# A nanobody against a charged surface of a Hyphomicrobiales anchor protein

Charged side chains are well solvated by water, and a binder that covers them has to replace the interactions it takes away. That was the problem posed by this site on a putative transmembrane anchor protein from Hyphomicrobiales. Its strands and adjoining loops mixed arginine and lysine with acidic and polar residues, and offered few large hydrophobic groups.

Target sequence: MQTTPQQGSSILDRIIREFGVSAAYAQDAMRTDEMSVTLQPGEATEIKLTMVKGAKATYVWTTVGGGVNYDMHADGNSGETTSYKKGRAEPTDSGEMEAAFDGKHGWFWRNRTGGAVTITLKTNGAYSDIKRVM

Starting design, a 120-residue nanobody (VHH): DVQLVESGGGLVQPGGSLRLSCAASGDPVTKRITGWYRQAPGKQRELVATIDTDGELVYADSVKGRFTISRDNAKNTVYLQMNSLRPEDTAVYYCNAEDEDNRRPGDAYWGQGTLVTVSS

Here is the predicted structure of the unmutated complex.
């Protein structure tokens, strides 16, 4: 129930409904979200997507005010952990994240500069929730 | 593990100077990012100055040119020289040591704080 696919805007979903193919085939739970967070010097934050194994999300984040250290990582529902990508003092990153397991998949950022840094994250993909967890 | 004890806080007039000390026991101050945060009444704790394991210095923009962080490795002590103090610098100053971690917030070590009051 919590992972019930949302109605998609994909043309495939519309064709399937028009021709009477089973809705189970046309599951299309795509979300698009944008979040901004301002980190004062030394602060960190974390934003996580709730994803099932194999789900994909594309992302871009950018900063104003300086670079950030980051870890794109995940914590699984059964205790799994992984790091997909890390970086230091970077003003941006983009790509596609594929969930290695069911769980919370997302980004940790830390501002190690002496000024405020604002991060804007944009996401698009197959996730059921997006939440700032710290 | 490291334990941190601050000293040197007090009451000072605007334009005055103070030097804070943070004596560390246990792990060397060179093992972690070490420095100073401050918290004014009703405000969130904010970074003042840090020195990392490579010796690189970071200052909050609000203190650049007025405050100087330094480290004495033989004494296992970190200092904050505060010059040209302003009423806005009034806060409890905390010594901090934390792992450089770009994956998760690491455990941080904090002192108990030393009060700096800048008032005429």
């Amino acid at each position: 129930m919590q992972t019930t696919p949302q109605q998609g805007s994909s043309i495939l979903d519309r064709i399937i409904r028009e021709f009477g193919v089973s809705a189970a085939y046309a599951q299309d739970a795509m979300r698009t979200d944008e979040m901004s967070v301002t980190l004062q010097p030394g602060e960190a934050t974390e934003i996580k997507l709730t994803m099932v194994k194999g789900a994909k999300a594309t992302y871009v984040w950018t900063t104003v005010g300086g670079g950030v250290n980051y870890d794109m990582h995940a914590d699984g529902n059964s205790g799994e952990t992984t790091s997909y990508k890390k970086g230091r003092a970077e003003p941006t990153d983009s790509g596609e994240m594929e969930a290695a397991f069911d769980g919370k998949h997302g980004w940790f950022w830390r501002n190690r500069t002496g000024g405020a840094v604002t991060i804007t994250l944009k996401t698009n993909g197959a996730y059921s929730d997006i939440k700032r967890v710290m | 593990d490291v334990q941190l004890v601050e000293s040197g806080g007090g009451l000072v007039q605007p334009g005055g100077s103070l030097r804070l000390s943070c004596a560390a026991s246990g792990d060397p101050v060179t093992k972690r990012i070490t420095g100073w945060y401050r918290q004014a009444p009703g405000k969130q704790r904010e970074l003042v100055a840090t020195i990392d394991t490579d010796g690189e210095l970071v200052y909050a923009d609000s203190v650049k040119g007025r405050f100087t962080i330094s480290r004495d490795n033989a004494k296992n002590t970190v200092y904050l020289q505060m010059n040209s103090l302003r009423p806005e610098d009034t806060a409890v100053y905390y010594c901090n040591a934390e792992d450089e971690d770009n994956r998760r917030p690491g455990d941080a070590y904090w002192g108990q704080g030393t009060l700096v009051t800048v008032s005429s």

All structures described here were computed models, and all binding outcomes were predictions drawn from them, not measurements. Residues are numbered sequentially along each chain, not by an antibody scheme.

In the starting model, target Arg112 lay against binder Ile33 and Glu98 and hydrogen-bonded to the backbone of binder Asp99. The binder's CDR3 loop also supplied salt bridges, from Glu98 to target Arg110 and Arg112, from Glu100 to target Arg88, and from Arg103 to target Asp71. Binder Leu47 rested on target Pro41 and Gly42, binder Val58 met target Thr113, and binder Asp61 made a backbone-to-backbone hydrogen bond with target Gly114.

A script chose the mutations. Each candidate was built on the best design so far, called the working design, and compared with it.

## CDR3 and the CDR2 flank

D107L likely left complex formation about unchanged. Neither the original aspartate nor the leucine at this binder CDR3 position kept any lasting contact with the target, which may be why exchanging a charge for a hydrophobic group mattered so little. The starting sequence remained the working design.

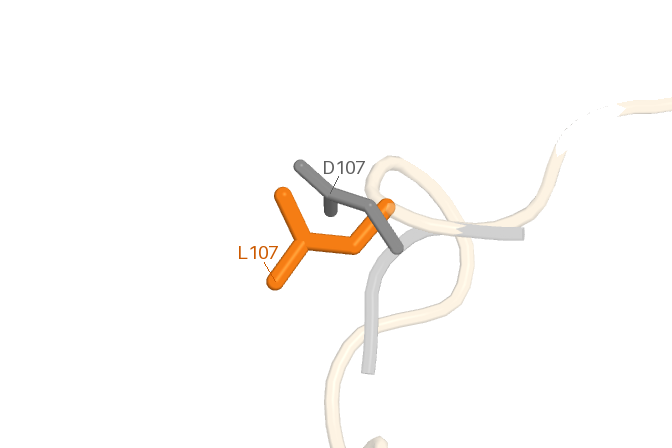
D107L is shown with the old side chain gray and the new one orange; target residues, blue in these close-ups, are here too distant to be drawn. These views use one predicted model apiece and draw its polar contacts as dashes; the discussion ignores those that don't recur across predictions.

Once D99F was introduced, binding was expected to fall far below that of the working design. Binder Asp99, in CDR3, had bonded to target Arg112 through its backbone, and with phenylalanine there the binder could not be placed reliably. The aspartate may have helped shape the loop, but no dependable structure was available to show this. The mutation was dropped.

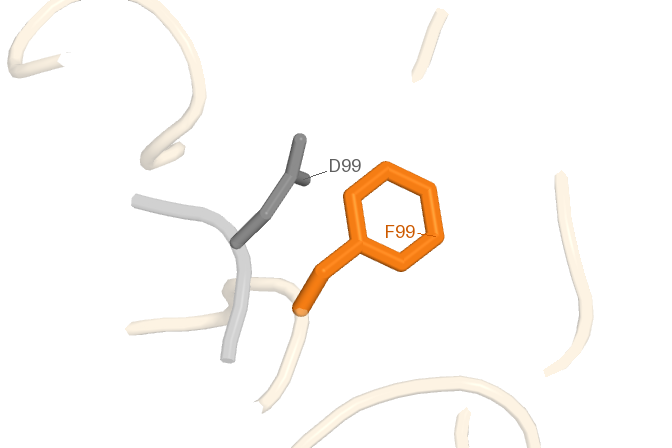
The D99F mutation, with no target residue near enough to be drawn.

Y59Q may have made the binder more potent, as its predicted binding surpassed that of the working design. Tyrosine at this CDR2 position only grazed target Gly114, and the smaller, more flexible glutamine did the same, so the local contacts did not explain the gain.

Y59Q was carried forward. In the model of the new working design, binder Asp52 paired with target Arg88, the backbone of binder Glu100 bonded to target Arg112, and binder Asn102 hydrogen-bonded to target Arg110 and Arg112.

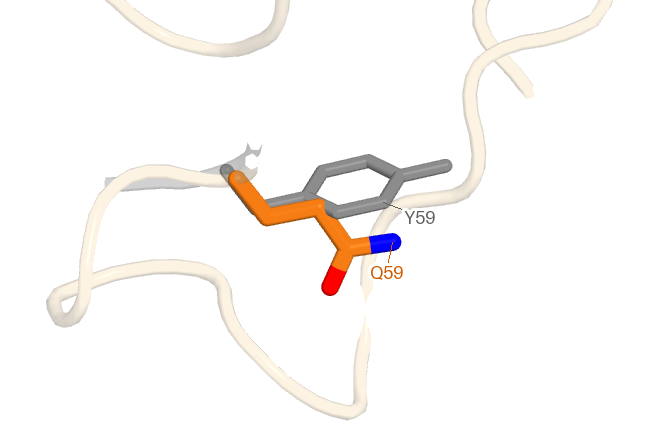
The Y59Q mutation, with no target residue within drawing distance.

Upon D52E, the complex was predicted to form far less readily. The CDR2 aspartate had made a salt bridge with target Arg88, whereas the longer glutamate paired with target Arg112. That arginine lost its packing against binder Glu98 and its bonds to the backbones of binder Asp99 and Glu100. The extra methylene plausibly let the acid compete with CDR3 for Arg112, and the candidate was set aside.

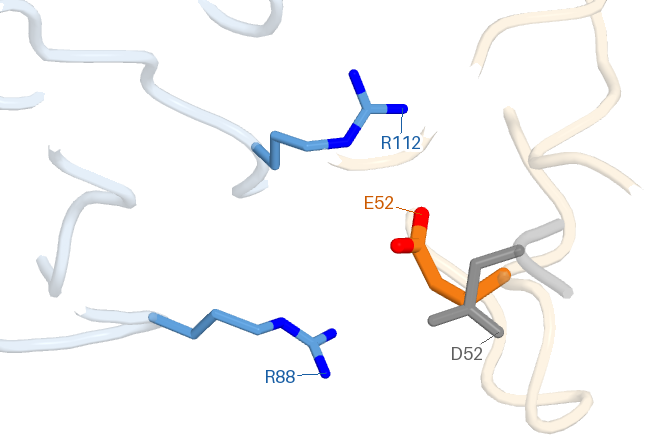
D52E with target Arg88 and Arg112.

The next candidate was D52V, and its modelled binding was weaker than that of the working design. Valine had no charge to offer target Arg88 and found no other stable contact. Taken together, the two substitutions suggested that simply losing this salt bridge cost less than redirecting it to another arginine. Binder Asp52 was retained.

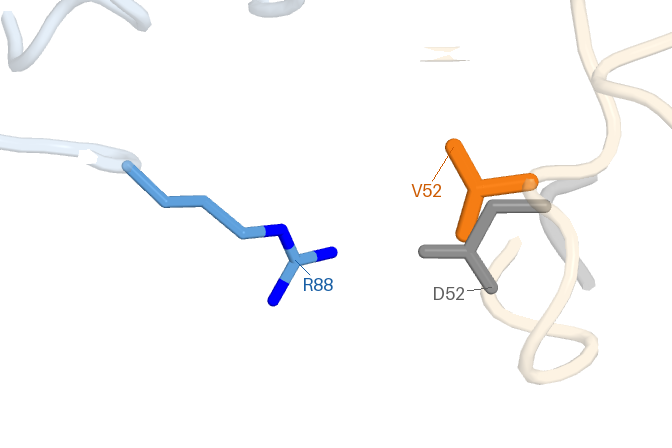
D52V with target Arg88.

## The CDR3 stretch facing target Arg110 and Arg112

E98Q was flagged in the prediction as probably looser than the working design. Binder Glu98 had lain against target Arg112 and formed a salt bridge with it, while glutamine, similar in size but neutral, merely brushed target Arg110.

The binder shifted on the target. Its Thr50 and Val58 picked up contacts with target Arg112, and its Asp61 settled against target Gly114, but the backbone bonds from binder Asp99, Glu100 and Asn102 to the arginines disappeared. The negative charge therefore seemed to hold CDR3 in register, and the new contacts apparently did not compensate. The working design stood.

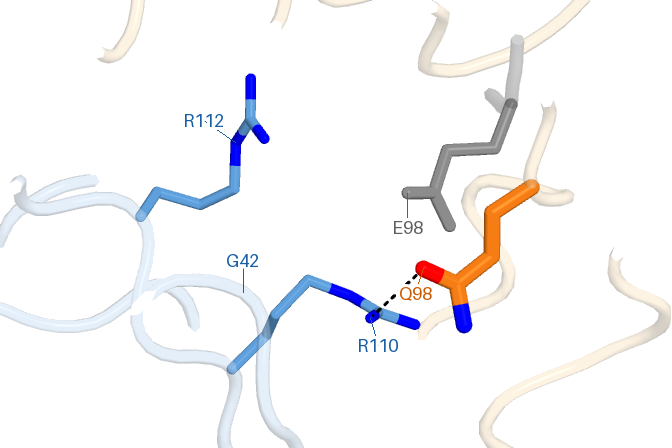
E98Q with target Gly42, Arg110 and Arg112.

N102W likely disfavored complex formation, by a large predicted margin. Binder Asn102 had bonded to target Arg110 through its backbone and to both Arg110 and Arg112 through its side chain. The tryptophan candidate gave no trustworthy arrangement of the complex. A bulky indole may not have fitted where a small amide sat among charged groups, and the mutation was rejected.

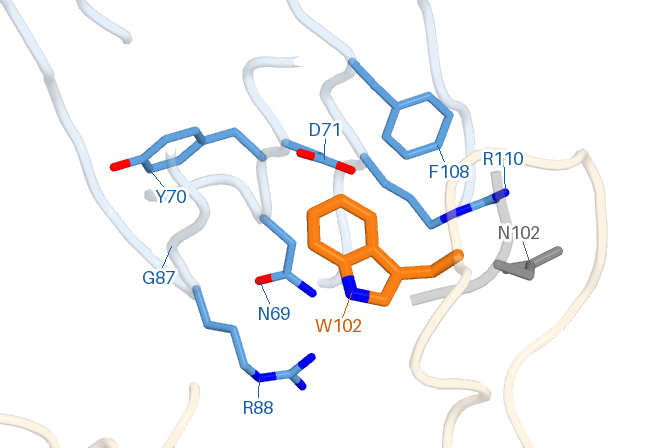
N102W with nearby target residues, including Asn69, Asp71, Arg88, Phe108 and Arg110.

When D99F was considered again, now alongside Y59Q, binding was expected to decrease sharply. This time the model placed the binder, and Phe99 kept the backbone hydrogen bond to target Arg112, so that contact did not account for the loss. A large penalty in both backgrounds hinted that the aspartate side chain contributed through loop shape or overall charge. It stayed in place.

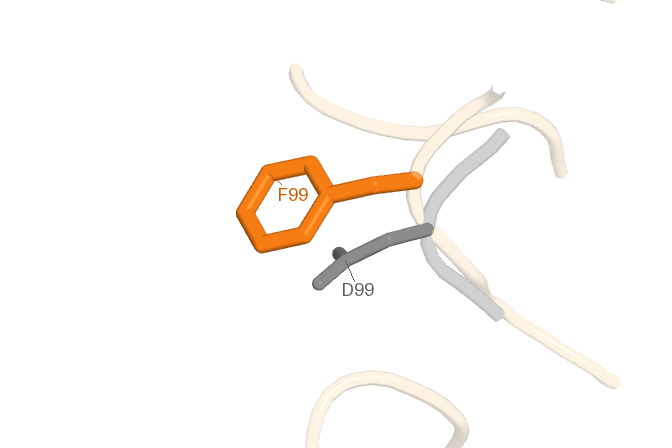
D99F in close-up, with no target residue close enough to appear.

D101S may have rendered the binder far less potent, according to the prediction. Binder Asp101 had no persistent target contact in the working design, and serine only skimmed target Lys86. Its neighbours nevertheless lost bonds: those from the Asp99 and Glu100 backbones to target Arg112, and that from Asn102 to target Arg110. Asp101 thus appeared to support the binding conformation of the loop indirectly, and it was kept.

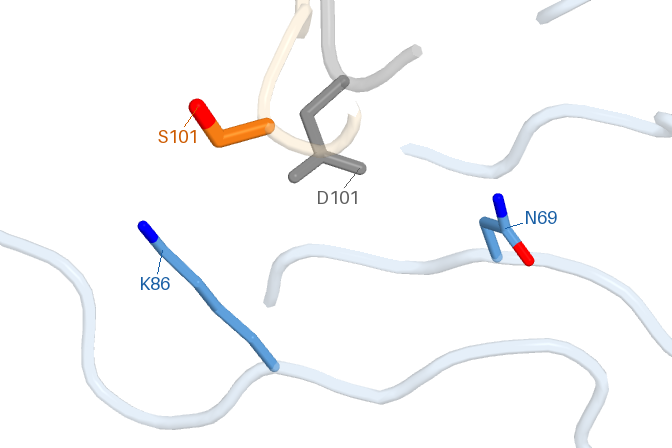
D101S with target Asn69 and Lys86.

With E98W, the modelled complex formed much less readily. Tryptophan removed the carboxylate that had paired with target Arg112 and put a large ring in its place. No reliable binding geometry emerged, so the effects of lost charge and added bulk could not be separated. The candidate was discarded.

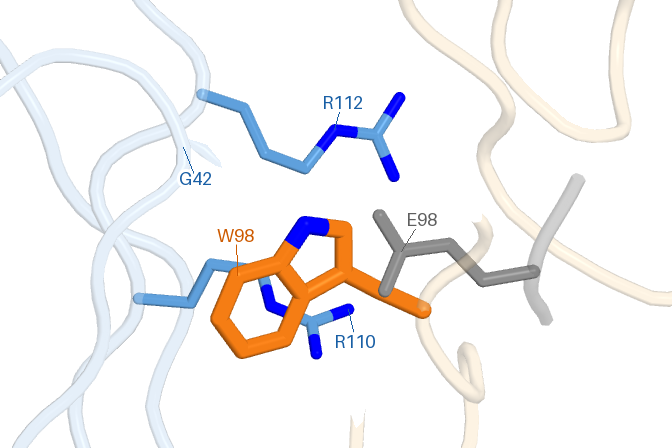
E98W with target Gly42, Arg110 and Arg112.

For the E98D candidate, computed binding was far weaker than that of the working design. Aspartate preserved both the packing and the salt bridge with target Arg112, although binder Asn102 lost its side-chain hydrogen bonds to target Arg110 and Arg112. Reaching the same partner with a shorter side chain may have strained the loop, but the contacts did not clearly explain so large a drop. Charge alone seemed insufficient, and Glu98 remained.

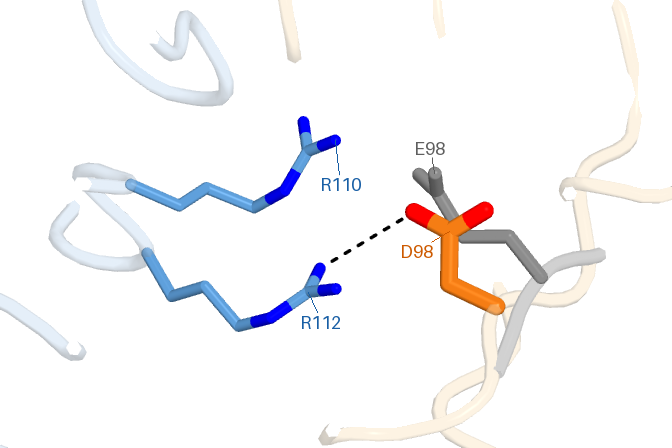
E98D with target Arg110 and Arg112.

## CDR1 and the far end of CDR3

I33T was flagged as probably much looser in its predicted binding. Binder Ile33, in CDR1, had supported the side chain of target Arg112, which the smaller, more polar threonine scarcely reached. The arginine instead contacted binder Tyr37 and Val58, and the backbone bonds from binder Asp99, Glu100 and Asn102 to the target were lost. Isoleucine probably provided a nonpolar surface that held Arg112 where CDR3 could bond to it. The mutation was not kept.

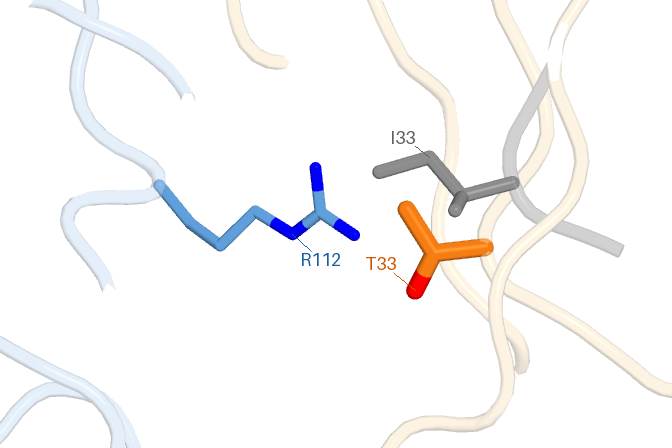
I33T with target Arg112.

P105V likely worked strongly against complex formation in the model. Binder Pro105 had made no sustained contact, whereas valine lay against target Ala44, Thr45 and Phe108. That new packing came with the loss of the backbone bonds from binder Asp99 and Glu100 to target Arg112, and from binder Asn102 to target Arg110. Proline restricts the backbone, and removing it may have let CDR3 settle into a less useful shape. Pro105 was retained.

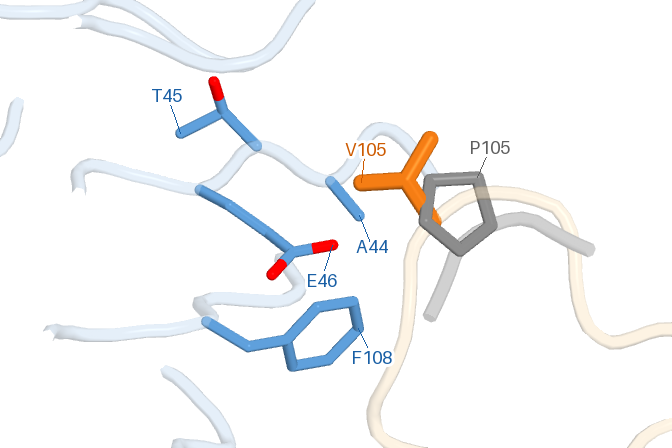
P105V, with the old binder laid onto the new pose, beside target Ala44, Thr45, Glu46 and Phe108.

Once G106K was made, binding was expected to increase relative to the working design. Neither glycine nor lysine at this CDR3 position engaged the target steadily, and binder Asn102 lost its side-chain bonds to target Arg110 and Arg112. The contacts did not explain the improvement, though replacing glycine may have reduced the loop's flexibility. The result also made it unlikely that losing those Asn102 bonds was the whole reason for the E98D penalty. G106K joined Y59Q in the working design.

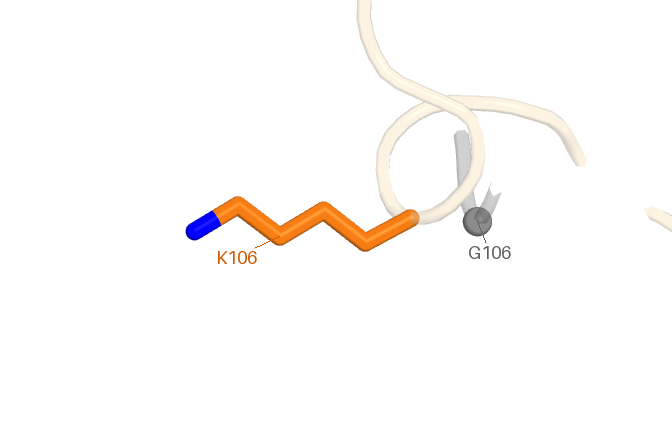
The G106K mutation, with no target residue near enough to be shown.

## CDR3 beside target Arg110

E98K may have left the binder far less potent, judging by the computed complex. Binder Glu98 now bridged both target Arg110 and Arg112, and lysine instead put a positive charge close to Arg110. Binder Val58 gained contact with Arg112, but binder Leu47 left target Gly42, binder Asp99 lost its backbone bond to Arg112, and binder Glu100 no longer lay against target Arg88. Repulsion in place of attraction probably unsettled the wider interface, and the candidate was dropped.

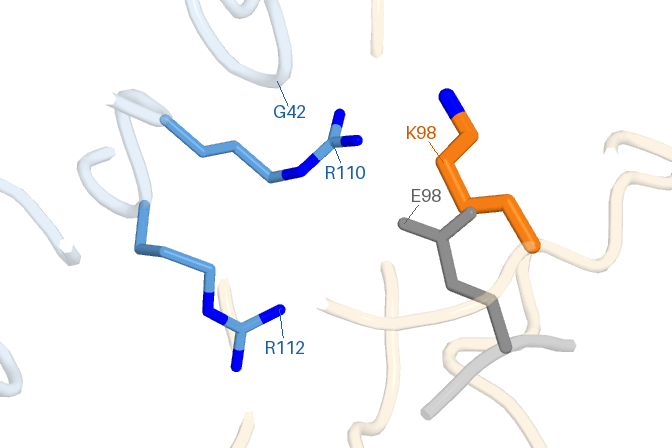
E98K with target Gly42, Arg110 and Arg112.

Upon N102D, the complex was predicted to form much less readily. In this working design, binder Asn102 made only glancing contact with target Phe108 and Arg110, and aspartate did no more, forming no salt bridge. Elsewhere, binder Leu47 lost its packing against target Gly42, and target Arg112 lost its packing with binder Glu98 and its bond to the binder Glu100 backbone. Another acid directly after the acidic run from Glu98 to Asp101 may have distorted the loop through internal repulsion. Asn102 stayed.

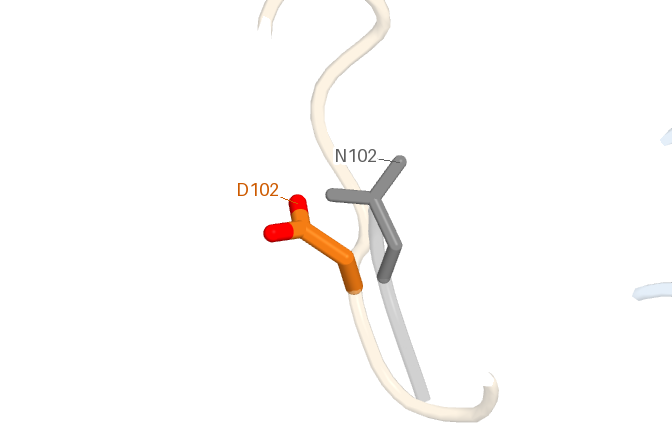
The N102D mutation, with no target residue in drawing range.

## The interface as a whole

The best design overall was Y59Q/G106K. Its predicted binding was far better than that of the starting design, and its interface was modelled with confidence.

Final sequence: DVQLVESGGGLVQPGGSLRLSCAASGDPVTKRITGWYRQAPGKQRELVATIDTDGELVQADSVKGRFTISRDNAKNTVYLQMNSLRPEDTAVYYCNAEDEDNRRPKDAYWGQGTLVTVSS

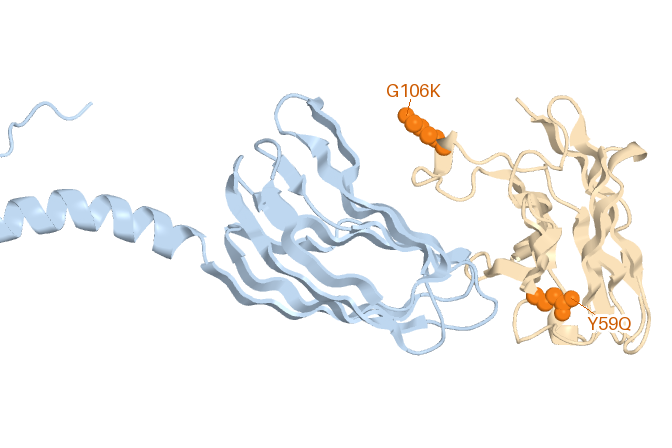
The whole final complex, with the target pale blue, the binder pale orange and the side chains changed by Y59Q/G106K as orange spheres.

The predictions favored a binder that held target Arg112 in a precise setting: against a nonpolar isoleucine at binder position 33, paired with a glutamate at 98, and bonded to the backbone at 99 and 100. Glu98, which also bridged to target Arg110, appeared to need both its charge and its length, since glutamine, aspartate, tryptophan and lysine all fared worse.

Around that centre, the favored model matched charge with charge. Binder Asp52, Glu56 and Glu100 paired with target Arg88, and binder Asp101 with target Lys86. Binder Arg103 paired with target Asp71 while contacting target His73 and Phe108. Binder Leu47 and Val58 added nonpolar packing, and Asp61 a backbone bond. Of these surrounding positions, only 52 and 101 were varied, and aspartate was preferred at both.

The predictions also favored keeping binder Asp99, Asn102 and Pro105, probably for the shape of CDR3. They argued against large aromatic groups at 98, 99 or 102, a longer acid at 52, and an extra acid at 102, however basic the neighbouring surface looked. The predicted gains came from Gln59 and Lys106, which had little or no target contact and left the binder's hold on Arg112 through positions 33, 98, 99 and 100 intact.